Client: The target is a DUF4426 domain-containing protein from a Chthoniobacterales bacterium: MKTQMISAGSALLFVATGLAAWLPAPGMADPSASPAPTAAKLVIEPSSSRLAGGTAKLAVNPLSRSGSNYVGDYRIKVIPYFFKNENGRLIIEVSEPKLQQMLEGGVTSFVGEAKANHSDLKHKITARATPAGRKSGALTFTVATDNGPLVFNTSYKIVPQ

The starting minibinder is: NKLKNKLIKLFEEAEKKYPGFFRLLEKYSDEEDPNFEKELREIKEKYKEYADKGDEEGLIKYLKEIIKKFVKKYPKEFEEILD

Here is the predicted structure of the unmutated complex.
Amino acid sequence: MKTQMISAGSALLFVATGLAAWLPAPGMADPSASPAPTAAKLVIEPSSSRLAGGTAKLAVNPLSRSGSNYVGDYRIKVIPYFFKNENGRLIIEVSEPKLQQMLEGGVTSFVGEAKANHSDLKHKITARATPAGRKSGALTFTVATDNGPLVFNTSYKIVPQ
Amino acid sequence: NKLKNKLIKLFEEAEKKYPGFFRLLEKYSDEEDPNFEKELREIKEKYKEYADKGDEEGLIKYLKEIIKKFVKKYPKEFEEILD
């Protein structure tokens, strides 16, 4: 099956760069040309997910931007099955184009991985951000587990350092 | 799946018998009490031992004893949680 995307023609007005001291050039004097300081952290609000006979509670420390990823620590507490409690490292892949899509209000999907600290256990992460402002919005955060997905409906904020 | 259902039943019965049991577990988990966390690590190690052996009956018996010990250890706090 051949699929061909016909990109919509856009009338992108290119600004001439004569004496460009007043106009930012792409990738240079634009304040947004250093997106790491203005988008250095991804904050995911604590949330809960129902499961059979209990509740999973997710907490994520502010994730730091590193290359095209947001990385940091997570904790999952399971009540009453506290012997299933887990903490570890979270990596969420958010490429620069996807970050800009989120900042411009576009619904964005991305993937990641959670690795438990005290085992070889890893969880595939899928997430969908629905912006409500430039740097905030709703977040559906899904953690794949051996017992099925844990779905957390929460929110995100993109903040500076 | 059979073990999962037995675990669900075990803790549901514990909550019926000791109303507030889930809230008590949540309280100590949220406070990150050092003694409680040490007990959790010991329970997780035993859980893994039973799971590696495939000894579901032993695990259920062990967890029943742990629930009884926990309720006995905190009878005053248990009553306070019921409010």
């Amino acid at each position: 099956m051949k699929t061909q995307m016909i990109s919509a023609g856009s009338a992108l007005l290119f600004v001439a760069t004569g004496l460009a001291a007043w106009l930012p050039a792409p990738g240079m004097a634009d304040p947004s040309a250093s997106p790491a300081p203005t988008a250095a952290k991804l904050v995911i609000e604590p949330s809960s997910s129902r499961l059979a006979g209990g509740t999973a509670k997710l907490a994520v420390n502010p994730l730091s931007r590193s290359g095209s990823n947001y990385v940091g620590d997570y904790r999952i507490k399971v009540i009453p099955y506290f012997f299933k409690n887990e903490n570890g490292r979270l990596i969420i892949e958010v490429s620069e184009p996807k970050l800009q899509q989120m900042l411009e209000g576009g619904v964005t999907s991305f993937v990641g991985e959670a690795k438990a600290n005290h085992s070889d256990l890893k969880h595939k992460i899928t997430a969908r951000a629905t912006p409500a402002g430039r740097k905030s919005g709703a977040l559906t955060f899904t953690v794949a587990t051996d017992n099925g997905p844990l779905v957390f409906n929460t929110s995100y904020k993109i903040v500076p350092q | 799946n059979k073990l999962k259902n037995k675990l669900i039943k075990l803790f549901e019965e514990a909550e019926k018998k000791y109303p507030g049991f889930f809230r008590l577990l949540e309280k100590y988990s949220d406070e990150e009490d050092p003694n409680f966390e040490k007990e959790l690590r010991e329970i997780k190690e035993k859980y893994k031992e039973y799971a590696d052996k495939g000894d579901e009956e032993g695990l259920i018996k062990y967890l029943k004893e742990i629930i009884k010990k926990f309720v006995k250890k905190y009878p005053k706090e248990f009553e306070e949680i019921l409010d």

Consultant: All structures here are predicted, and every binding outcome is inferred from them rather than measured.

Client: What's the binding verdict on Leu40Gln?

Consultant: Favorable: stronger predicted binding. In the binder's third helix, leucine rests against target Phe82. Glutamine keeps that contact and hydrogen-bonds to target Asn85, as binder Ser29 now does too. An amide probably suits this boundary between aromatic and polar surface. This variant becomes the parent sequence.

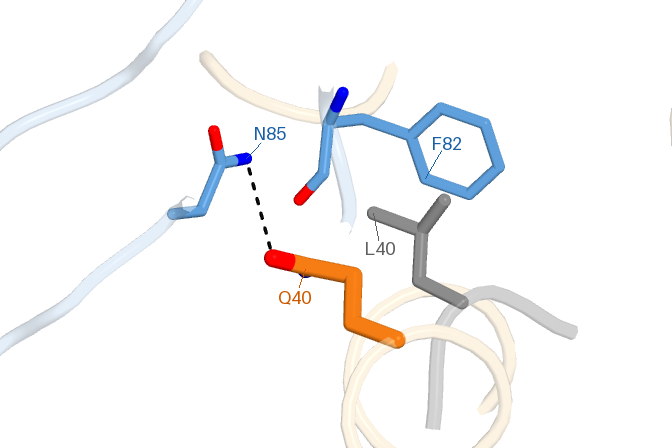
Leu40Gln beside target Phe82 and Asn85, with the old side chain gray, the new one orange and target residues blue. Each close-up shows one of several predicted models, with close polar atoms joined by dashes; the description keeps to bonds found in a majority of the models.

Client: If Ile66Leu were made, would binding suffer?

Consultant: Yes, predicted binding would suffer badly. This fourth-helix position goes from grazing target Phe82 to lying against it, but binder Ile8 leaves target Ala52, and binder Ser29 loses its bond to target Asn85. The different branching may disturb the surrounding fit. Ile66 stays.

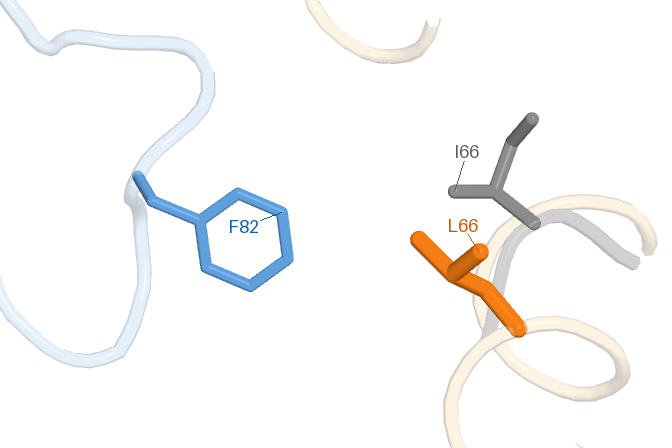
Ile66Leu beside target Phe82.

Client: In the model, does Phe22Met tighten or loosen the complex?

Consultant: It loosens the modelled complex. Either side chain reaches target Ile79 and Pro80 from the second helix, but binder Phe11 loses target Phe83, and contacts with target Asn85 thin out. A rigid ring may brace this region better than flexible methionine. The swap is dropped.

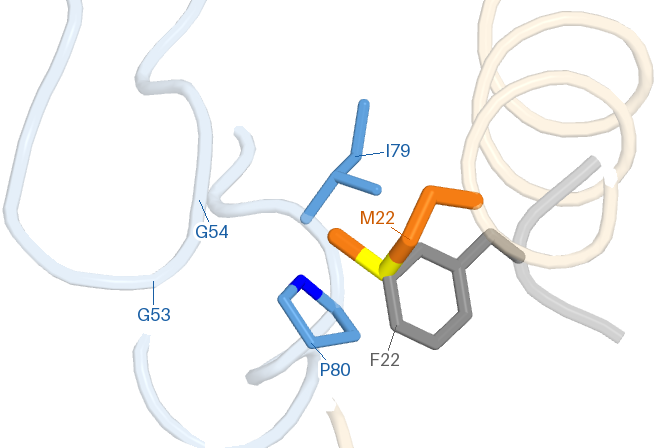
Phe22Met near target Gly53, Gly54, Ile79 and Pro80.

Client: Is the interaction likely to be reinforced by Ile43Asn with Lys44Tyr?

Consultant: No, likely undermined. In the third helix, asparagine keeps isoleucine's contact with target Phe82 but loses Phe83. Tyrosine touches both rings but gives up lysine's hydrogen bond to the target's Asn85 backbone, and the binder shifts. Neither swap can be blamed alone, and the parent sequence stands.

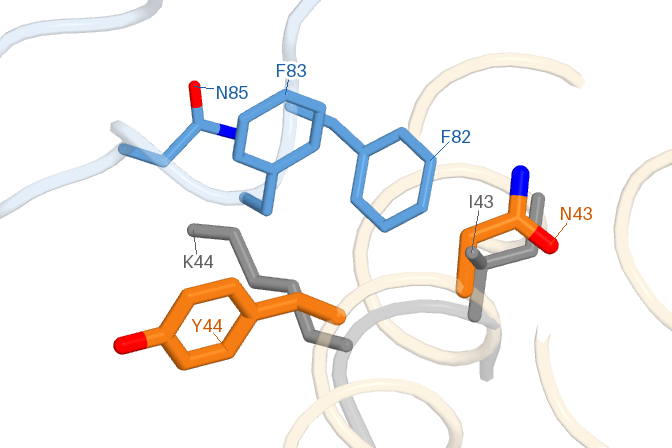
Ile43Asn and Lys44Tyr near target Phe82, Phe83 and Asn85, with the old binder laid onto the new pose.

Client: What's your best estimate for Glu26Arg with Ile43Leu: is binding strengthened, weakened or preserved?

Consultant: Weakened, by this estimate. Binder Glu26, in the second helix, forms a salt bridge with target Lys57 and leans on Ile79. Arginine meets target Thr55 instead, perhaps repelled by the lysine. Binder Leu43 also lacks the contact with target Phe83, and the pose moves, so charge may be only part of it. Neither swap is kept.

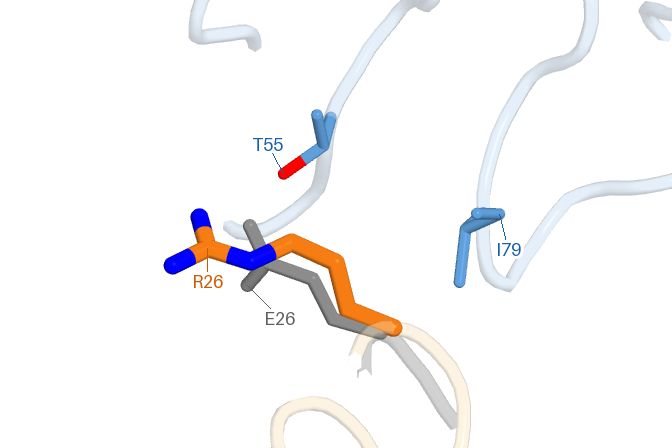
Glu26Arg near target Thr55 and Ile79, with the old binder laid onto the new pose.

Client: Are Leu7Ile and Ile43Thr likely to make the binder stickier?

Consultant: Yes, likely stickier. In the first helix, isoleucine settles against target Tyr81, which leucine only brushes. Threonine, branched near the backbone like the isoleucine it replaces, retains both target Phe82 and Phe83. Binder Lys44 gains a hydrogen bond to the Phe83 backbone, and binder Ile66 reaches Phe82. Either swap could be responsible, and both join the parent sequence.

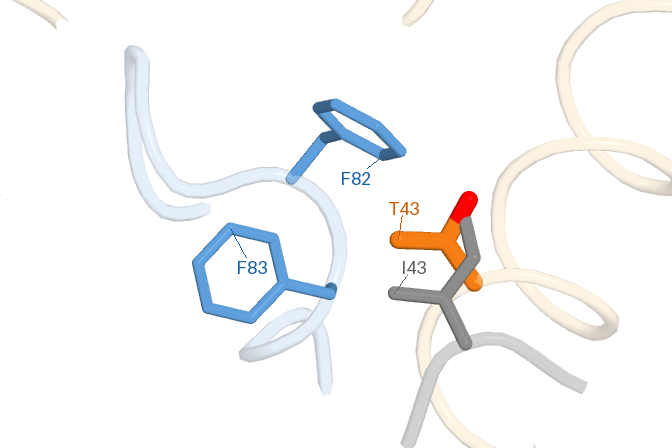
Ile43Thr beside target Phe82 and Phe83.

Client: What's the verdict on Glu26Met with Thr43Leu?

Consultant: Unfavorable: much weaker predicted binding. Methionine touches target Lys57 and Ile79 but cannot form glutamate's salt bridge. Leucine still meets target Phe82 and Phe83, yet binder Ile66 loses Phe82, and binder Ser29 loses its bond to target Asn85. The missing charge pair is a plausible cause, though not an isolated one. Both swaps are dropped.

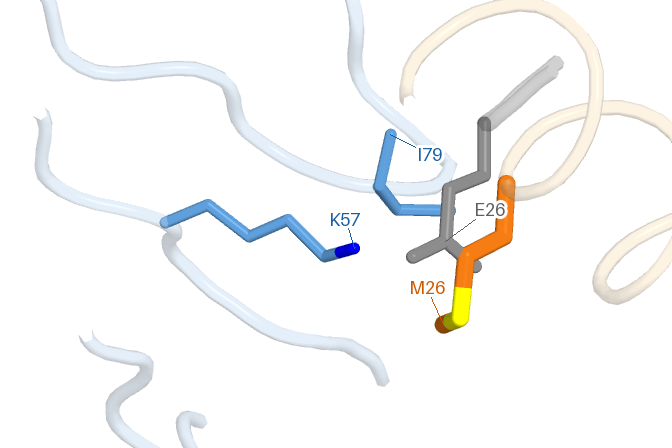
Glu26Met beside target Lys57 and Ile79.

Client: Would binding suffer with Phe22Leu and Gln40Tyr?

Consultant: Yes, it is predicted to suffer. Leucine keeps target Pro80 and adds Gly53. Tyrosine preserves a hydrogen bond to target Asn85, adds one to the Val78 backbone and reaches Lys77 and Ile79. However, the binder repositions, and its first helix trades away several contacts. The local gains may come at the expense of overall fit, and the parent sequence stands.

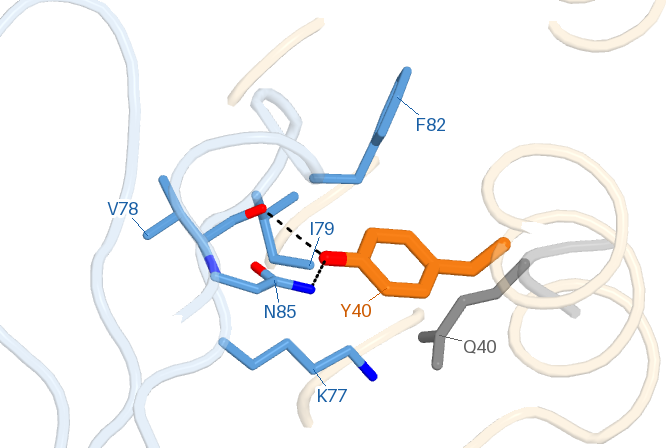
Gln40Tyr among target Lys77, Val78, Ile79, Phe82 and Asn85, with the old binder laid onto the new pose.

Client: Do Ser29Lys and Gln40Asn tighten or loosen the modelled complex?

Consultant: They loosen it greatly, and the prediction gives no reliable placement. In the parent sequence, both positions hydrogen-bond to target Asn85, and Ser29, in the second helix, also makes a backbone hydrogen bond with target Lys77. Lysine may crowd the site while asparagine falls short, but that is conjecture. Neither is kept.

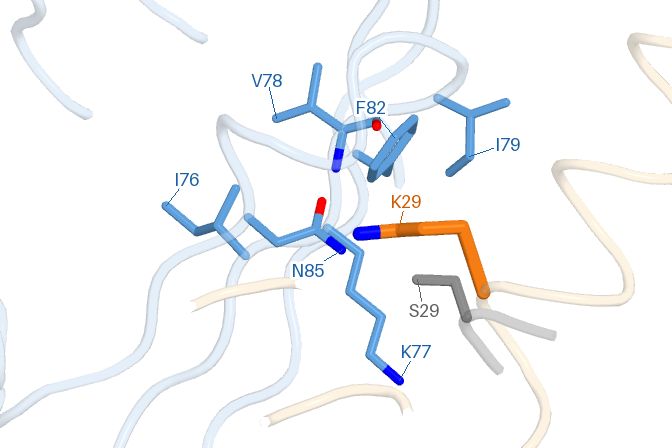
Ser29Lys near target Lys77, Ile79, Phe82 and Asn85, with the variant laid onto the earlier design's pose.

Client: Are Phe11Leu and Gln40Met likely to reinforce the interaction?

Consultant: No, they likely undermine it severely. Binder Phe11, in the first helix, spans target Pro80, Tyr81 and Phe83, whereas the smaller leucine misses Phe83. Methionine retains target Phe82 but, lacking glutamine's amide, loses the bond to Asn85. The pose shifts, and both losses may contribute. The variant is discarded.

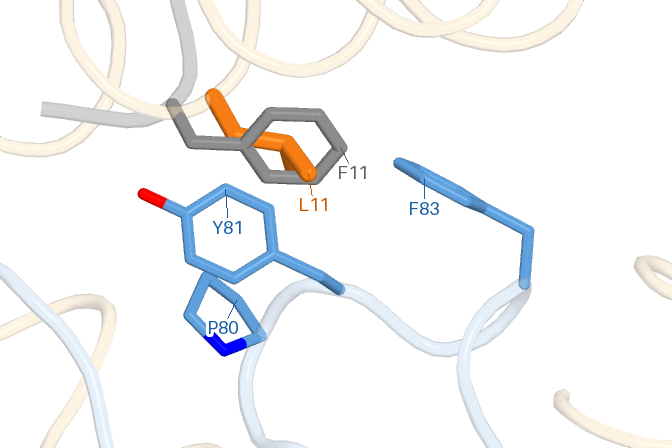
Phe11Leu beside target Pro80, Tyr81 and Phe83.

Client: By your best estimate, do Glu26Leu and Leu63Gly strengthen, weaken or preserve binding?

Consultant: They weaken it greatly, by this estimate, leaving no trustworthy pose to inspect. Leucine cannot pair with the charge of target Lys57. Glycine removes a side chain that rests on target Phe83, and may also destabilize the binder's fourth helix. The parent sequence stays.

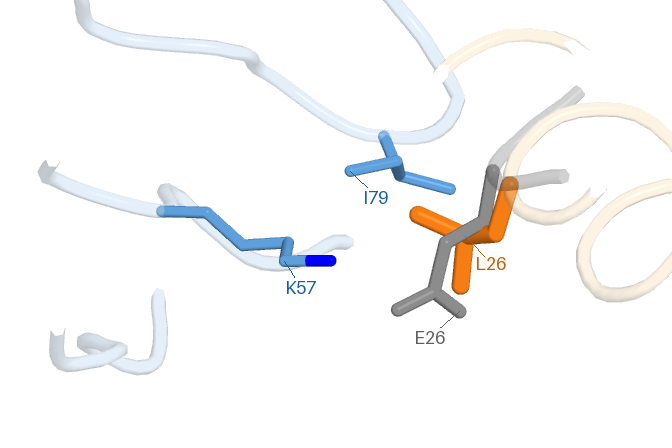
Glu26Leu near target Lys57 and Ile79, with the variant laid onto the earlier design's pose.

Client: Is the binder likely to be stickier with Leu25Lys and Lys44His?

Consultant: No, likely far less sticky. Binder Leu25, in the second helix, covers target Pro80 and Phe82; lysine keeps only Phe82 and brings charge to a greasy patch. Histidine merely skims target Phe83 and Ser119, losing the hydrogen bonds to the Phe83 and Asn85 backbone. The binder moves, and its Glu32 parts from target Arg75. Either swap could be costly, and neither is kept.

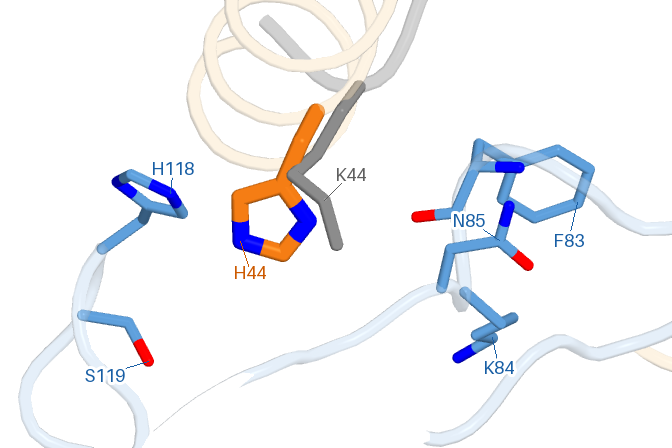
Lys44His near target Phe83, Lys84, Asn85, His118 and Ser119.

Client: What's the binding verdict on Ile8Val?

Consultant: Indifferent: no real predicted change. Both side chains reach target Ala52 from the first helix, so isoleucine's extra carbon seems to matter little. The parent sequence retains Ile8.

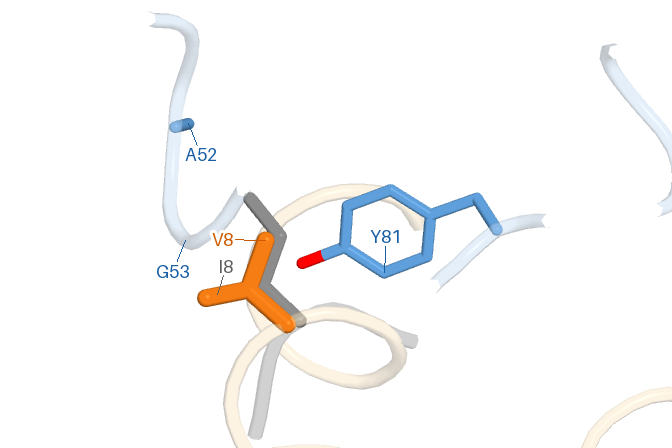
Ile8Val near target Ala52, Gly53 and Tyr81.

Client: If Glu39Ile and Lys44Tyr were made, would binding suffer?

Consultant: No, predicted binding would actually improve. Tyrosine gives up lysine's bonds to the target backbone but spreads over target Phe83, Ser119 and Leu121. Binder position 39, also in the third helix, only grazes target Phe82 either way. Binder Gln40 trades a hydrogen bond to target Asn85 for one to the Phe83 backbone, and binder Asp30 replaces Glu32 in pairing with target Lys77.

The ring's broader coverage may help, but Lys44Tyr also appears in the losing variant with Ile43Asn, so its surroundings may matter, and Glu39Ile could contribute. Both swaps enter the parent sequence.

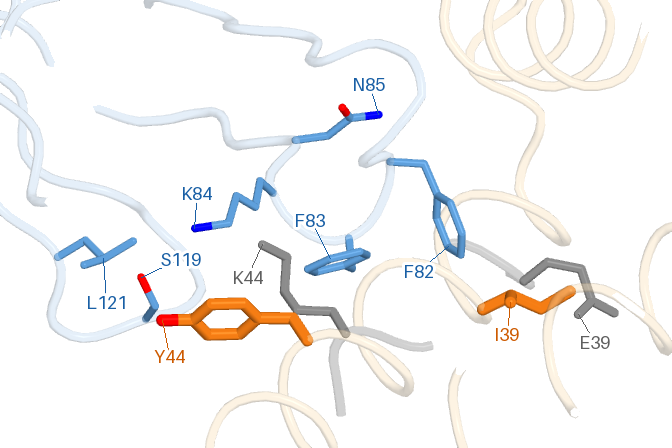
Lys44Tyr and Glu39Ile near target Phe82, Phe83, Asn85, Ser119 and Leu121.

Client: In the model, do Leu25Ala and Glu32Asn tighten or loosen the complex?

Consultant: They loosen the modelled complex. Alanine keeps target Pro80 but loses Phe82, a ring that binder Thr43 and Phe70 also let go. In the binder's loop, asparagine turns the salt bridge with target Arg75 into a hydrogen bond. Thinner packing and lost charge may both count, and the parent sequence stands.

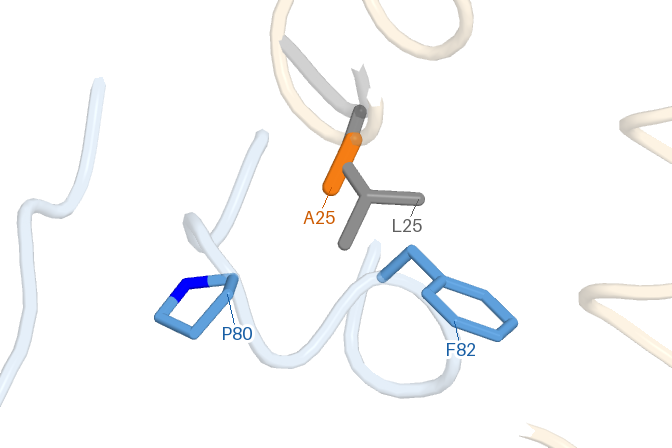
Leu25Ala beside target Pro80 and Phe82.

Client: Which design is best overall?

Consultant: The one carrying Leu7Ile, Glu39Ile, Leu40Gln, Ile43Thr and Lys44Tyr. It has a confidently modelled interface and is predicted to bind far better than the start: NKLKNKIIKLFEEAEKKYPGFFRLLEKYSDEEDPNFEKIQRETYEKYKEYADKGDEEGLIKYLKEIIKKFVKKYPKEFEEILD

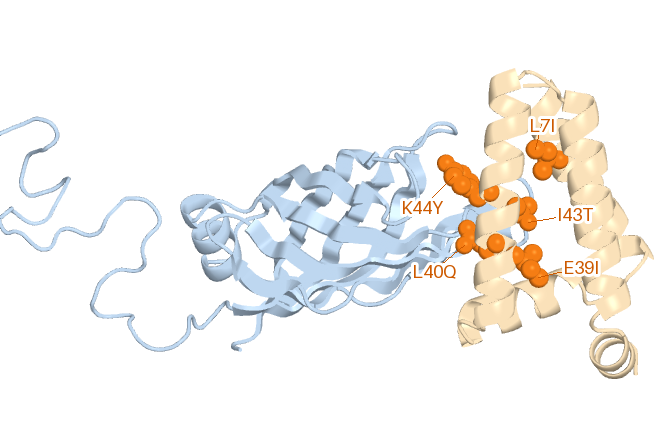
The whole final complex, with the target pale blue, the binder pale orange and side chains that differ from the start as orange spheres.

Client: So what does this target want from a binder?

Consultant: The predictions favor a close, largely hydrophobic fit around target Pro80, Tyr81, Phe82 and Phe83. Binder Ile7, Phe11, Phe22 and Leu25 cover the first two. Binder Leu25, Phe36, Ile66 and Phe70 surround target Phe82, while binder Phe11, Tyr44, Tyr47 and Leu63 meet target Phe83. The binder's compact Thr43 touches both rings.

Around that core, they favor binder Gln40 and a small polar Ser29 near target Asn85, with acidic side chains at binder positions 26, 30 and 32 facing target Lys57, Lys77 and Arg75.

They disfavor losing the ring at binder position 22 or moving the branch at 66. Evidence from paired swaps also argues against removing the acid at 26, shrinking 11, 25 or 63, or placing lysine at 25 or 29. An added contact is best judged by what happens to the rest of the interface.